The target was translation initiation factor IF-1 from Chlorobium luteolum.

Target sequence: MAKEEAIEIEGVILEALPNAQFKVKLENSLEVLAHVSGKIRMHYIRILPGDKVKVQISPYDISKGRITYRYK

Starting nanobody, numbered sequentially along the chain: QVQLQESGGGLVQPGGSLRLSCAASGTTLSRSITGWYRQAPGKERELVASILPLGLTNYAESVEGRFTISRDNVKNTLYLQMNSLKPEDTAMYYCRDFNRGSWGQGTQVTVSS

Co-folded model of the target and the binder:
Amino acid sequence: MAKEEAIEIEGVILEALPNAQFKVKLENSLEVLAHVSGKIRMHYIRILPGDKVKVQISPYDISKGRITYRYK
Amino acid sequence: QVQLQESGGGLVQPGGSLRLSCAASGTTLSRSITGWYRQAPGKERELVASILPLGLTNYAESVEGRFTISRDNVKNTLYLQMNSLKPEDTAMYYCRDFNRGSWGQGTQVTVSS
């Protein structure tokens, strides 16, 4: 996926929720509910509160995001 | 390459108003999350306001009700209207494209009697 086709923004995990969902505080201070991408799910990457992540957001529905990368 | 150029800063008395501008090239502001940060001497940069592609805005509590972020998609320019300015608003103000991680060079705002 080309970077220009999605809105990407960094954020920090606030809270882990059931079913591999997370509350994320984005760099612009908005909070979104995000789920992990397929690659993250397939590799069982653990995501914990405090982790820095990259989140893809739809410009048409900012209430949901998709975590595509975990920094460490 | 993304270029962001801020302007509109200056010296103003408490209670005054200023409008900051950020002209962008190499990026399309209407497709990005963009915003304003400020940095006072001896302090870390702090988020002031952001705007999403469809126009949803977010403000720091310290400026809510006094500052308004907006965007002109034709001119590809981001604005910050600052009203009821206080000495505490004195800082270098920076434009940021959150998608590209880009910063402008900054424009100084000084609120002083």

All structures and outcomes described here were predicted by a model, and none was measured experimentally.

The first mutant carried Ile33Leu in CDR1, where the isoleucine lay against Ile7, Ile9 and Asn28 of the target. It was disfavored by the calculation, and the starting design remained the incumbent. No reliable binding pose emerged. Since the two side chains are isomers, shape probably mattered here beyond hydrophobicity alone.

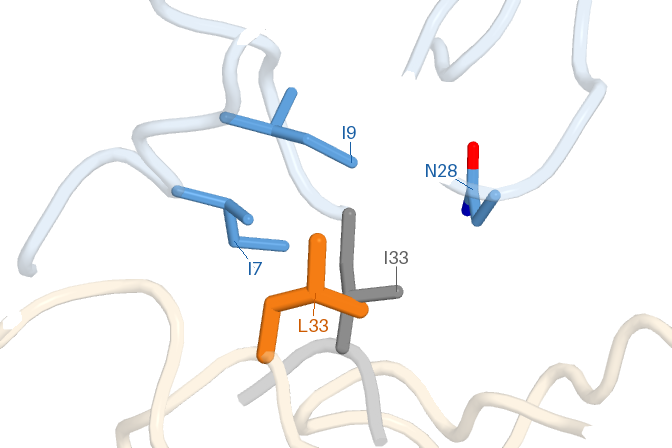
Ile33Leu beside target Ile7, Ile9 and Asn28, with the old side chain in gray, the new one in orange and target residues in blue. In every panel, a dashed line is a polar contact in that particular model; the text goes by what most predictions agree on, which may be fewer bonds.

Arg31Ala shortened a CDR1 side chain that only grazed target Ile7. The calculation was essentially indifferent, and the arginine was kept. Alanine made similarly marginal contact with Ile7, suggesting that this side chain contributed little to the interface.

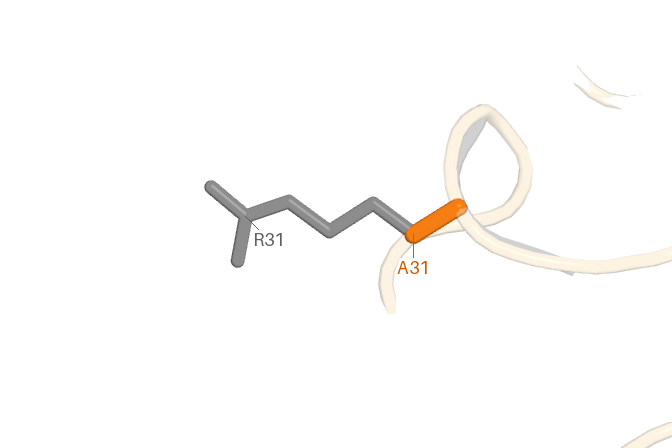
Ile33's CDR1 neighbor at position 31 in the Arg31Ala mutant, with no target residue near enough to be drawn.

In CDR2, Ser50Glu replaced a serine that was hydrogen-bonded to target Asn28. The calculation disfavored this mutant, which was set aside. It could not be placed on the target with confidence. A longer, charged side chain may have been hard to accommodate where a small hydroxyl had met the asparagine.

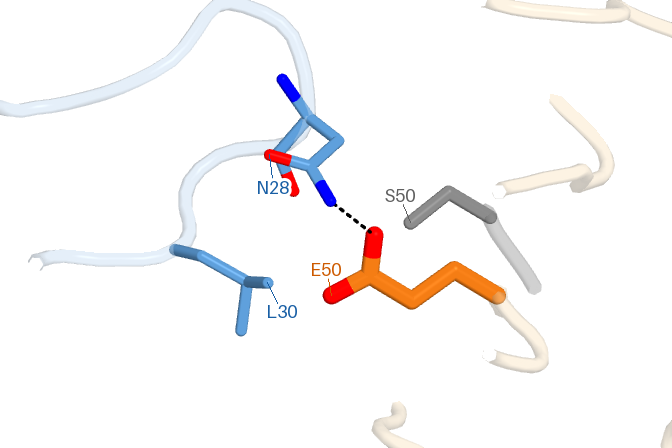
Ser50Glu with target Asn28 and Leu30.

Leu52Tyr altered a CDR2 residue that rested on target Leu30 and Ile62. This mutant was favored and became the incumbent. Tyrosine preserved those contacts and added a hydrogen bond to target Asn28, probably because it combines a broad nonpolar ring with a polar tip. Elsewhere, binder Tyr37 and Asn99 gained hydrogen bonds to the backbone of target Glu27 and Glu8, respectively, and binder Arg96 packed against Glu27. Binder Ile33 lost touch with target Asn28, as did binder Pro53 with target Pro59.

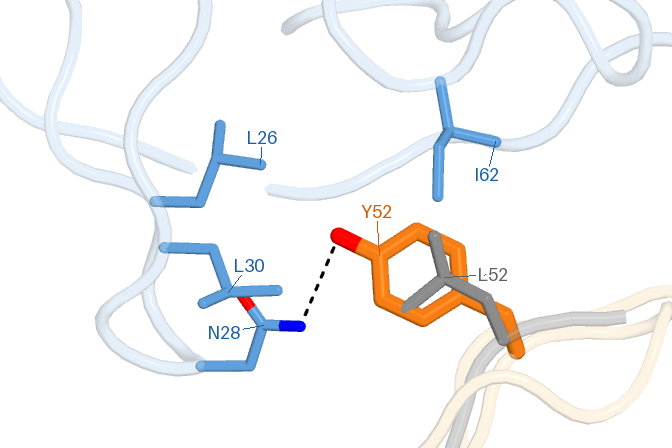
Leu52Tyr among target Leu26, Asn28, Leu30 and Ile62.

On the Tyr52 background, Ser50Gly removed the side chain that both touched and hydrogen-bonded to target Asn28. It was strongly disfavored, so serine stayed. Glycine made no persistent target contact, and a new salt bridge between binder Arg31 and target Glu5 did not compensate. Loss of the hydroxyl was the likely cause, perhaps compounded by a more flexible backbone.

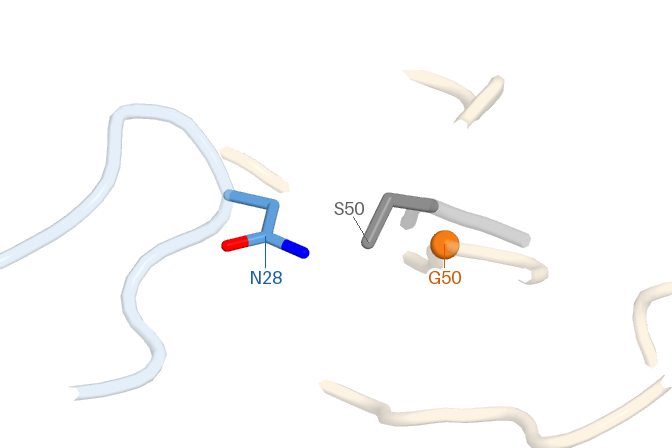
Ser50Gly next to target Asn28.

Ile33Tyr introduced an aromatic ring where the incumbent's isoleucine contacted target Ile7 and Ile9. The calculation strongly disfavored it, and it was discarded. The model found no dependable pose, consistent with a site that suited the compact isoleucine and had little room for a ring.

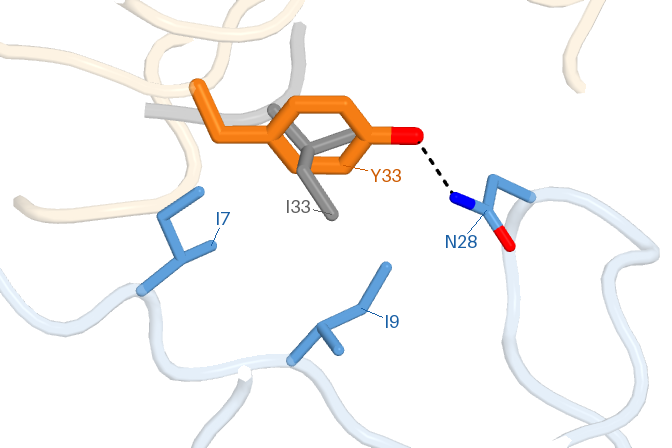
Ile33Tyr with target Ile7, Ile9 and Asn28.

In CDR3, Phe98Leu exchanged a ring that lay across target Ile9, Glu27 and Asn28. The mutant was neither favored nor disfavored and was not adopted. Leucine still reached Ile9 and Glu27, though not Asn28. Binder Leu54 gained contact with target Pro59 and Tyr60, while binder Tyr37 and Asn99 lost their hydrogen bonds to the target backbone. These shifts may have offset one another, and aromaticity appeared dispensable at position 98.

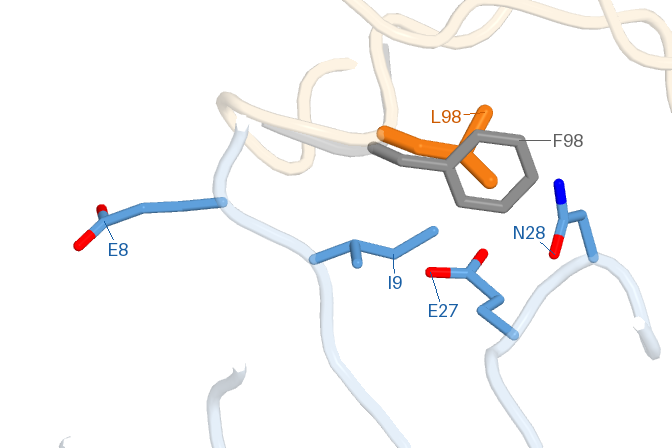
Phe98Leu near target Glu8, Ile9, Glu27 and Asn28.

Ser50Tyr placed a much larger hydroxyl-bearing residue at the serine's contact with target Asn28. This mutation was strongly disfavored and was dropped. No credible pose was obtained. Taken with the glutamate and glycine mutants, the result suggested that the position needed a side chain both small and able to form a hydrogen bond.

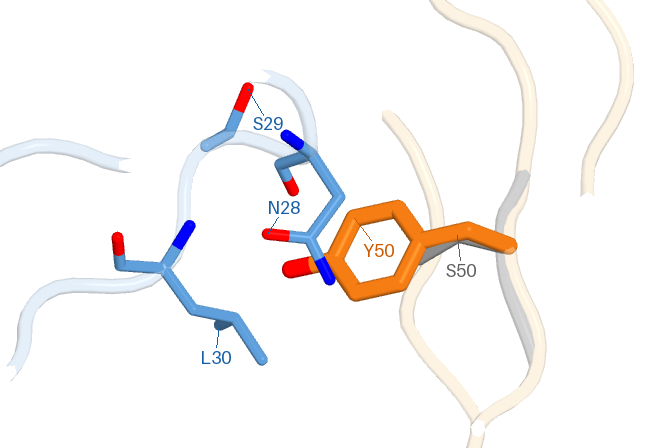
Ser50Tyr laid onto the earlier design's pose, with target Asn28, Ser29 and Leu30.

Asn99His changed a CDR3 residue that touched target Glu8 and hydrogen-bonded to its backbone. The calculation favored the mutant, which took over as the incumbent with Tyr52 and His99. Histidine maintained the asparagine's interactions and also packed against target Ile7. Its flat, polar ring plausibly supplied extra contact surface without sacrificing the backbone bond. Binder Leu54 also came to rest on target Pro59 and Tyr60, although binder Tyr37 lost a hydrogen bond to target Glu27.

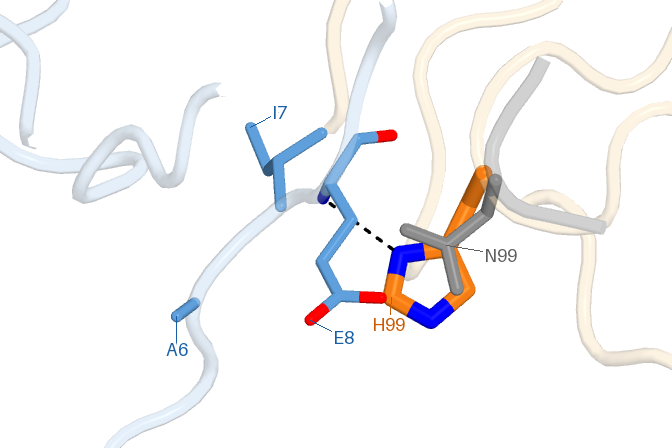
Asn99His alongside target Ala6, Ile7 and Glu8.

Leu54Val shortened the CDR2 side chain that now contacted target Pro59 and Tyr60. It was disfavored by the calculation, and leucine was retained. Valine held no stable contact with the target and was presumably too short to reach this loop. Recovery of the hydrogen bond between binder Tyr37 and target Glu27 did not make up the difference.

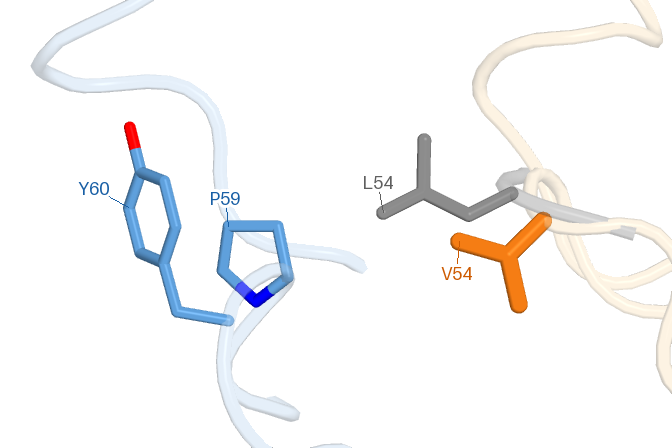
Leu54Val with target Pro59 and Tyr60.

Tyr52Asn substituted a small amide for the ring that covered target Leu30 and Ile62 and hydrogen-bonded to target Asn28. The calculation strongly disfavored the change, leaving the incumbent in place. Asparagine only brushed Ile62, and binder Ser50 also lost its hydrogen bond to Asn28. Polarity evidently could not stand in for the tyrosine's reach and nonpolar surface.

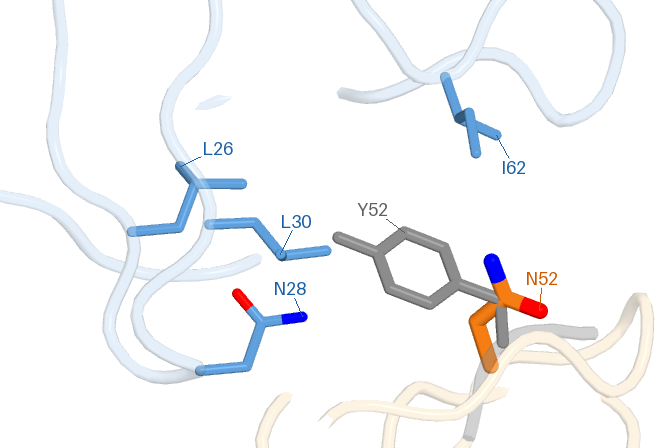
Tyr52Asn amid target Leu26, Asn28, Leu30 and Ile62.

Leu54Phe enlarged the residue lying against target Pro59 and Tyr60. This mutant was strongly disfavored and was not carried forward. Phenylalanine contacted target Ile7, Pro59 and Ile62, while binder His99 lost its packing on Ile7 and its bond to the backbone of target Glu8. The ring may have gained its own contacts by shifting the binder at the expense of CDR3.

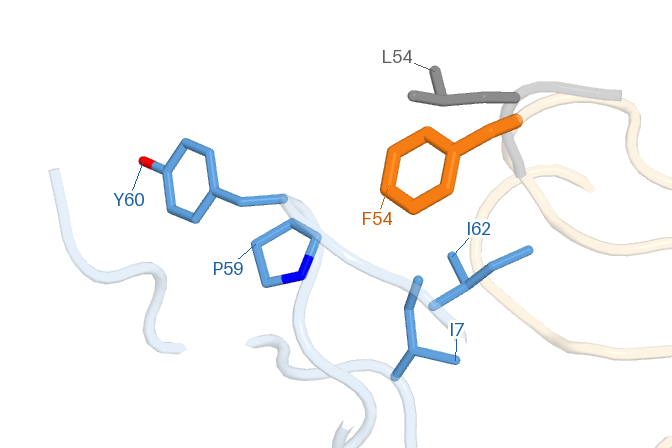
Leu54Phe with target Ile7, Pro59, Tyr60 and Ile62.

Pro53Leu replaced the CDR2 proline that sat against target Ile7. It was strongly disfavored by the calculation, so proline remained. The mutant's position on the target was uncertain. Proline restricts the backbone and may have held the loop in a shape that presented the neighboring Tyr52 and Leu54, although the added bulk of leucine could also have been responsible.

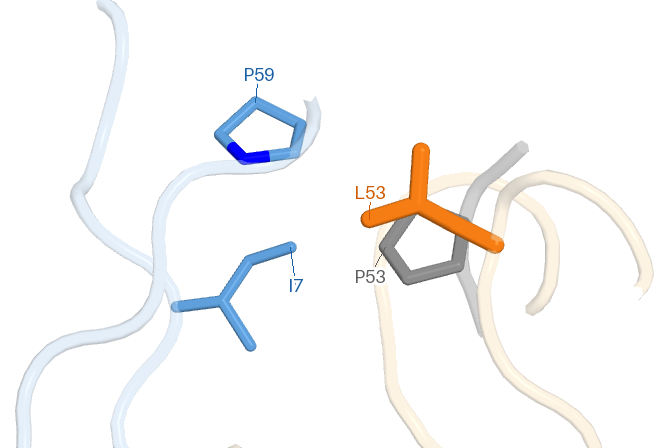
Pro53Leu beside target Ile7 and Pro59.

Phe98Leu was then examined on the His99 background, where phenylalanine still touched target Ile9, Glu27 and Asn28. The calculation again showed no clear preference, and the incumbent stood. Leucine kept the contacts with Ile9 and Glu27. Binder Tyr37 exchanged its bond to the Glu27 backbone for another hydrogen bond to that residue, and binder Leu54 lost contact with target Pro59. A smaller aliphatic residue thus seemed adequate at position 98.

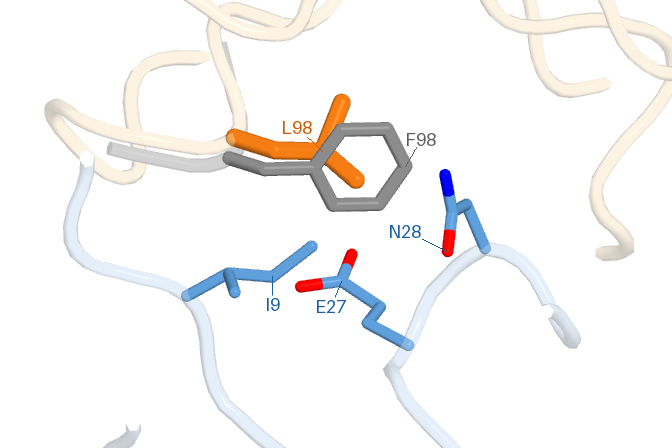
Phe98Leu in the His99 background, with target Ile9, Glu27 and Asn28.

Phe98Met put an unbranched side chain in place of the same ring over target Ile9, Glu27 and Asn28. This mutation was favored and joined Tyr52 and His99 in the incumbent. Unlike leucine, methionine retained all of the ring's partners. Binder Tyr37 packed against Glu27 and traded its backbone bond for another hydrogen bond to that residue, and binder Tyr52 packed against Asn28. Packing was lost between binder Leu54 and target Pro59, and between binder Arg96 and Glu27, though the latter pair kept their salt bridge. Methionine's flexibility may have allowed its neighbors to fit more closely.

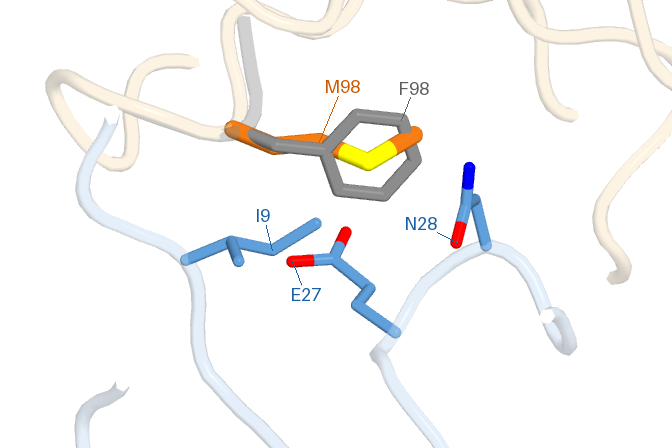
Phe98Met with target Ile9, Glu27 and Asn28.

Tyr52Leu restored the starting residue where tyrosine packed against target Asn28, Leu30 and Ile62 and hydrogen-bonded to Asn28. The reversion was disfavored, and tyrosine was kept. Leucine touched only Leu30 and Ile62. Binder Ser50 lost its bond to Asn28, while binder Leu56 and Asn58 lost their packing on Ile62 and Leu30, respectively. The tyrosine therefore appeared to steady the surrounding CDR2 contacts as well as making its own.

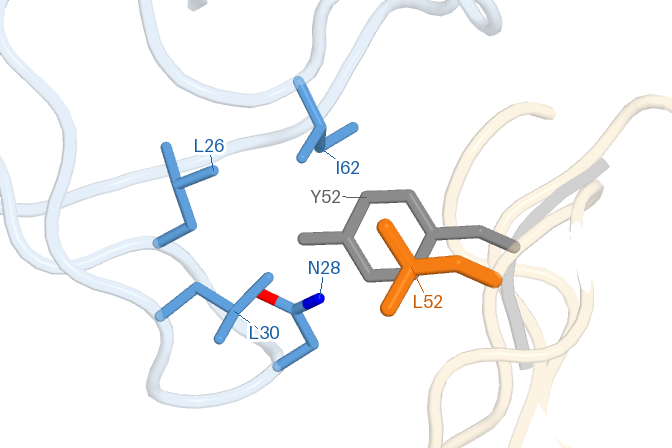
Tyr52Leu among target Leu26, Asn28, Leu30 and Ile62.

Leu54Val was revisited on the Met98 background, in which the leucine's packing partner was target Tyr60. The calculation disfavored it here too, and the incumbent was unchanged. Valine made only glancing contact with target Pro59 and Ile62, and binder Pro53 lost a contact with Pro59. With valine apparently too short and phenylalanine too bulky, leucine seemed the best-matched size of those tried.

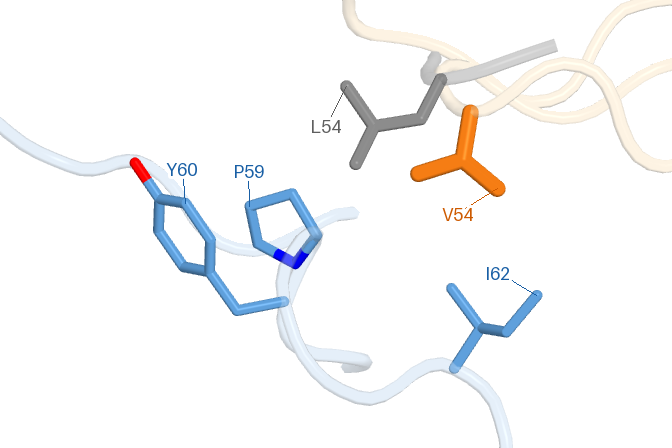
Leu54Val in the Met98 background, with target Pro59, Tyr60 and Ile62.

Ile33Met placed a flexible side chain where isoleucine rested on target Ile7 and Ile9. The mutant was strongly disfavored and was not retained. Methionine kept those contacts and also reached target Asn28, so the contacts did not explain the outcome. Because leucine and tyrosine were also disfavored, the compact, β-branched shape of isoleucine may have been important.

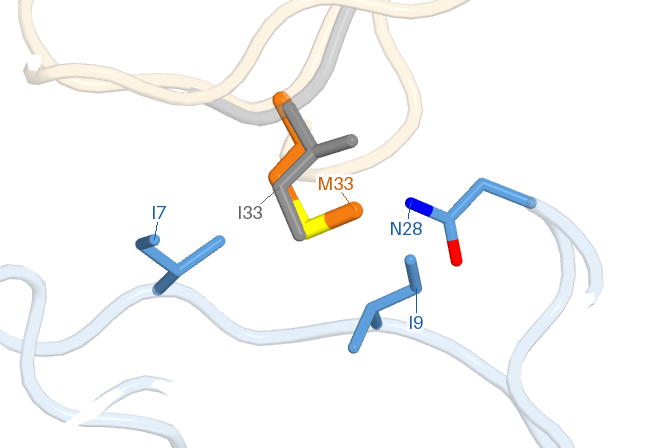
Ile33Met with target Ile7, Ile9 and Asn28.

The best design overall carried Leu52Tyr, Phe98Met and Asn99His. The calculation strongly favored it over the starting nanobody, and its interface was predicted with confidence.

Final sequence: QVQLQESGGGLVQPGGSLRLSCAASGTTLSRSITGWYRQAPGKERELVASIYPLGLTNYAESVEGRFTISRDNVKNTLYLQMNSLKPEDTAMYYCRDMHRGSWGQGTQVTVSS

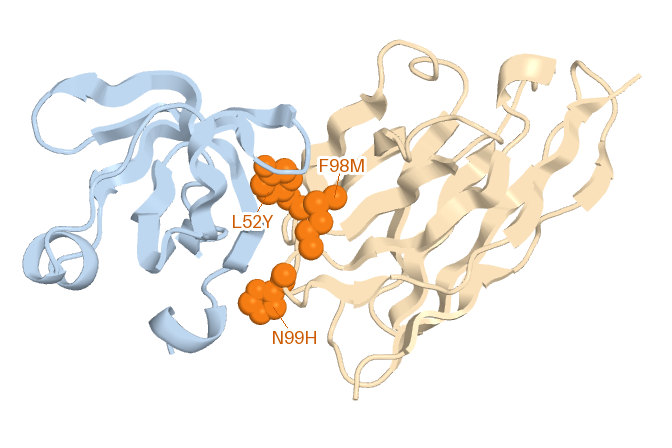
The whole final complex, with the target in pale blue, the binder in pale orange and the side chains that differ from the start as orange spheres.

Overall, the predictions favored a binder that surrounded target Asn28 with hydrogen-bonding groups and covered the nearby nonpolar residues with closely fitted side chains. In CDR2, this meant a small hydroxyl at Ser50 and a ring with a polar tip at Tyr52, which linked Asn28 to target Leu30 and Ile62. It also meant proline at 53, against target Ile7 and Pro59, and a medium-sized leucine at 54, against target Tyr60. The strand bearing target Ile7, Glu8 and Ile9 was best met by the binder's β-branched Ile33, flexible Met98 and polar, aromatic His99, which bonded to the Glu8 backbone.

Other binder residues supported the modelled interface but were never varied. Tyr37 and Arg96 engaged target Glu27 through a hydrogen bond and a salt bridge, Leu47 and Asn58 contacted target Asn28, and Leu56 touched target Ile62. Binder position 31 tolerated alanine, and position 98 tolerated leucine. The predictions argued against enlarging or removing the side chain at 50, shrinking the one at 52, making 54 shorter or bulkier, and replacing Ile33 or Pro53, even with another hydrophobic residue.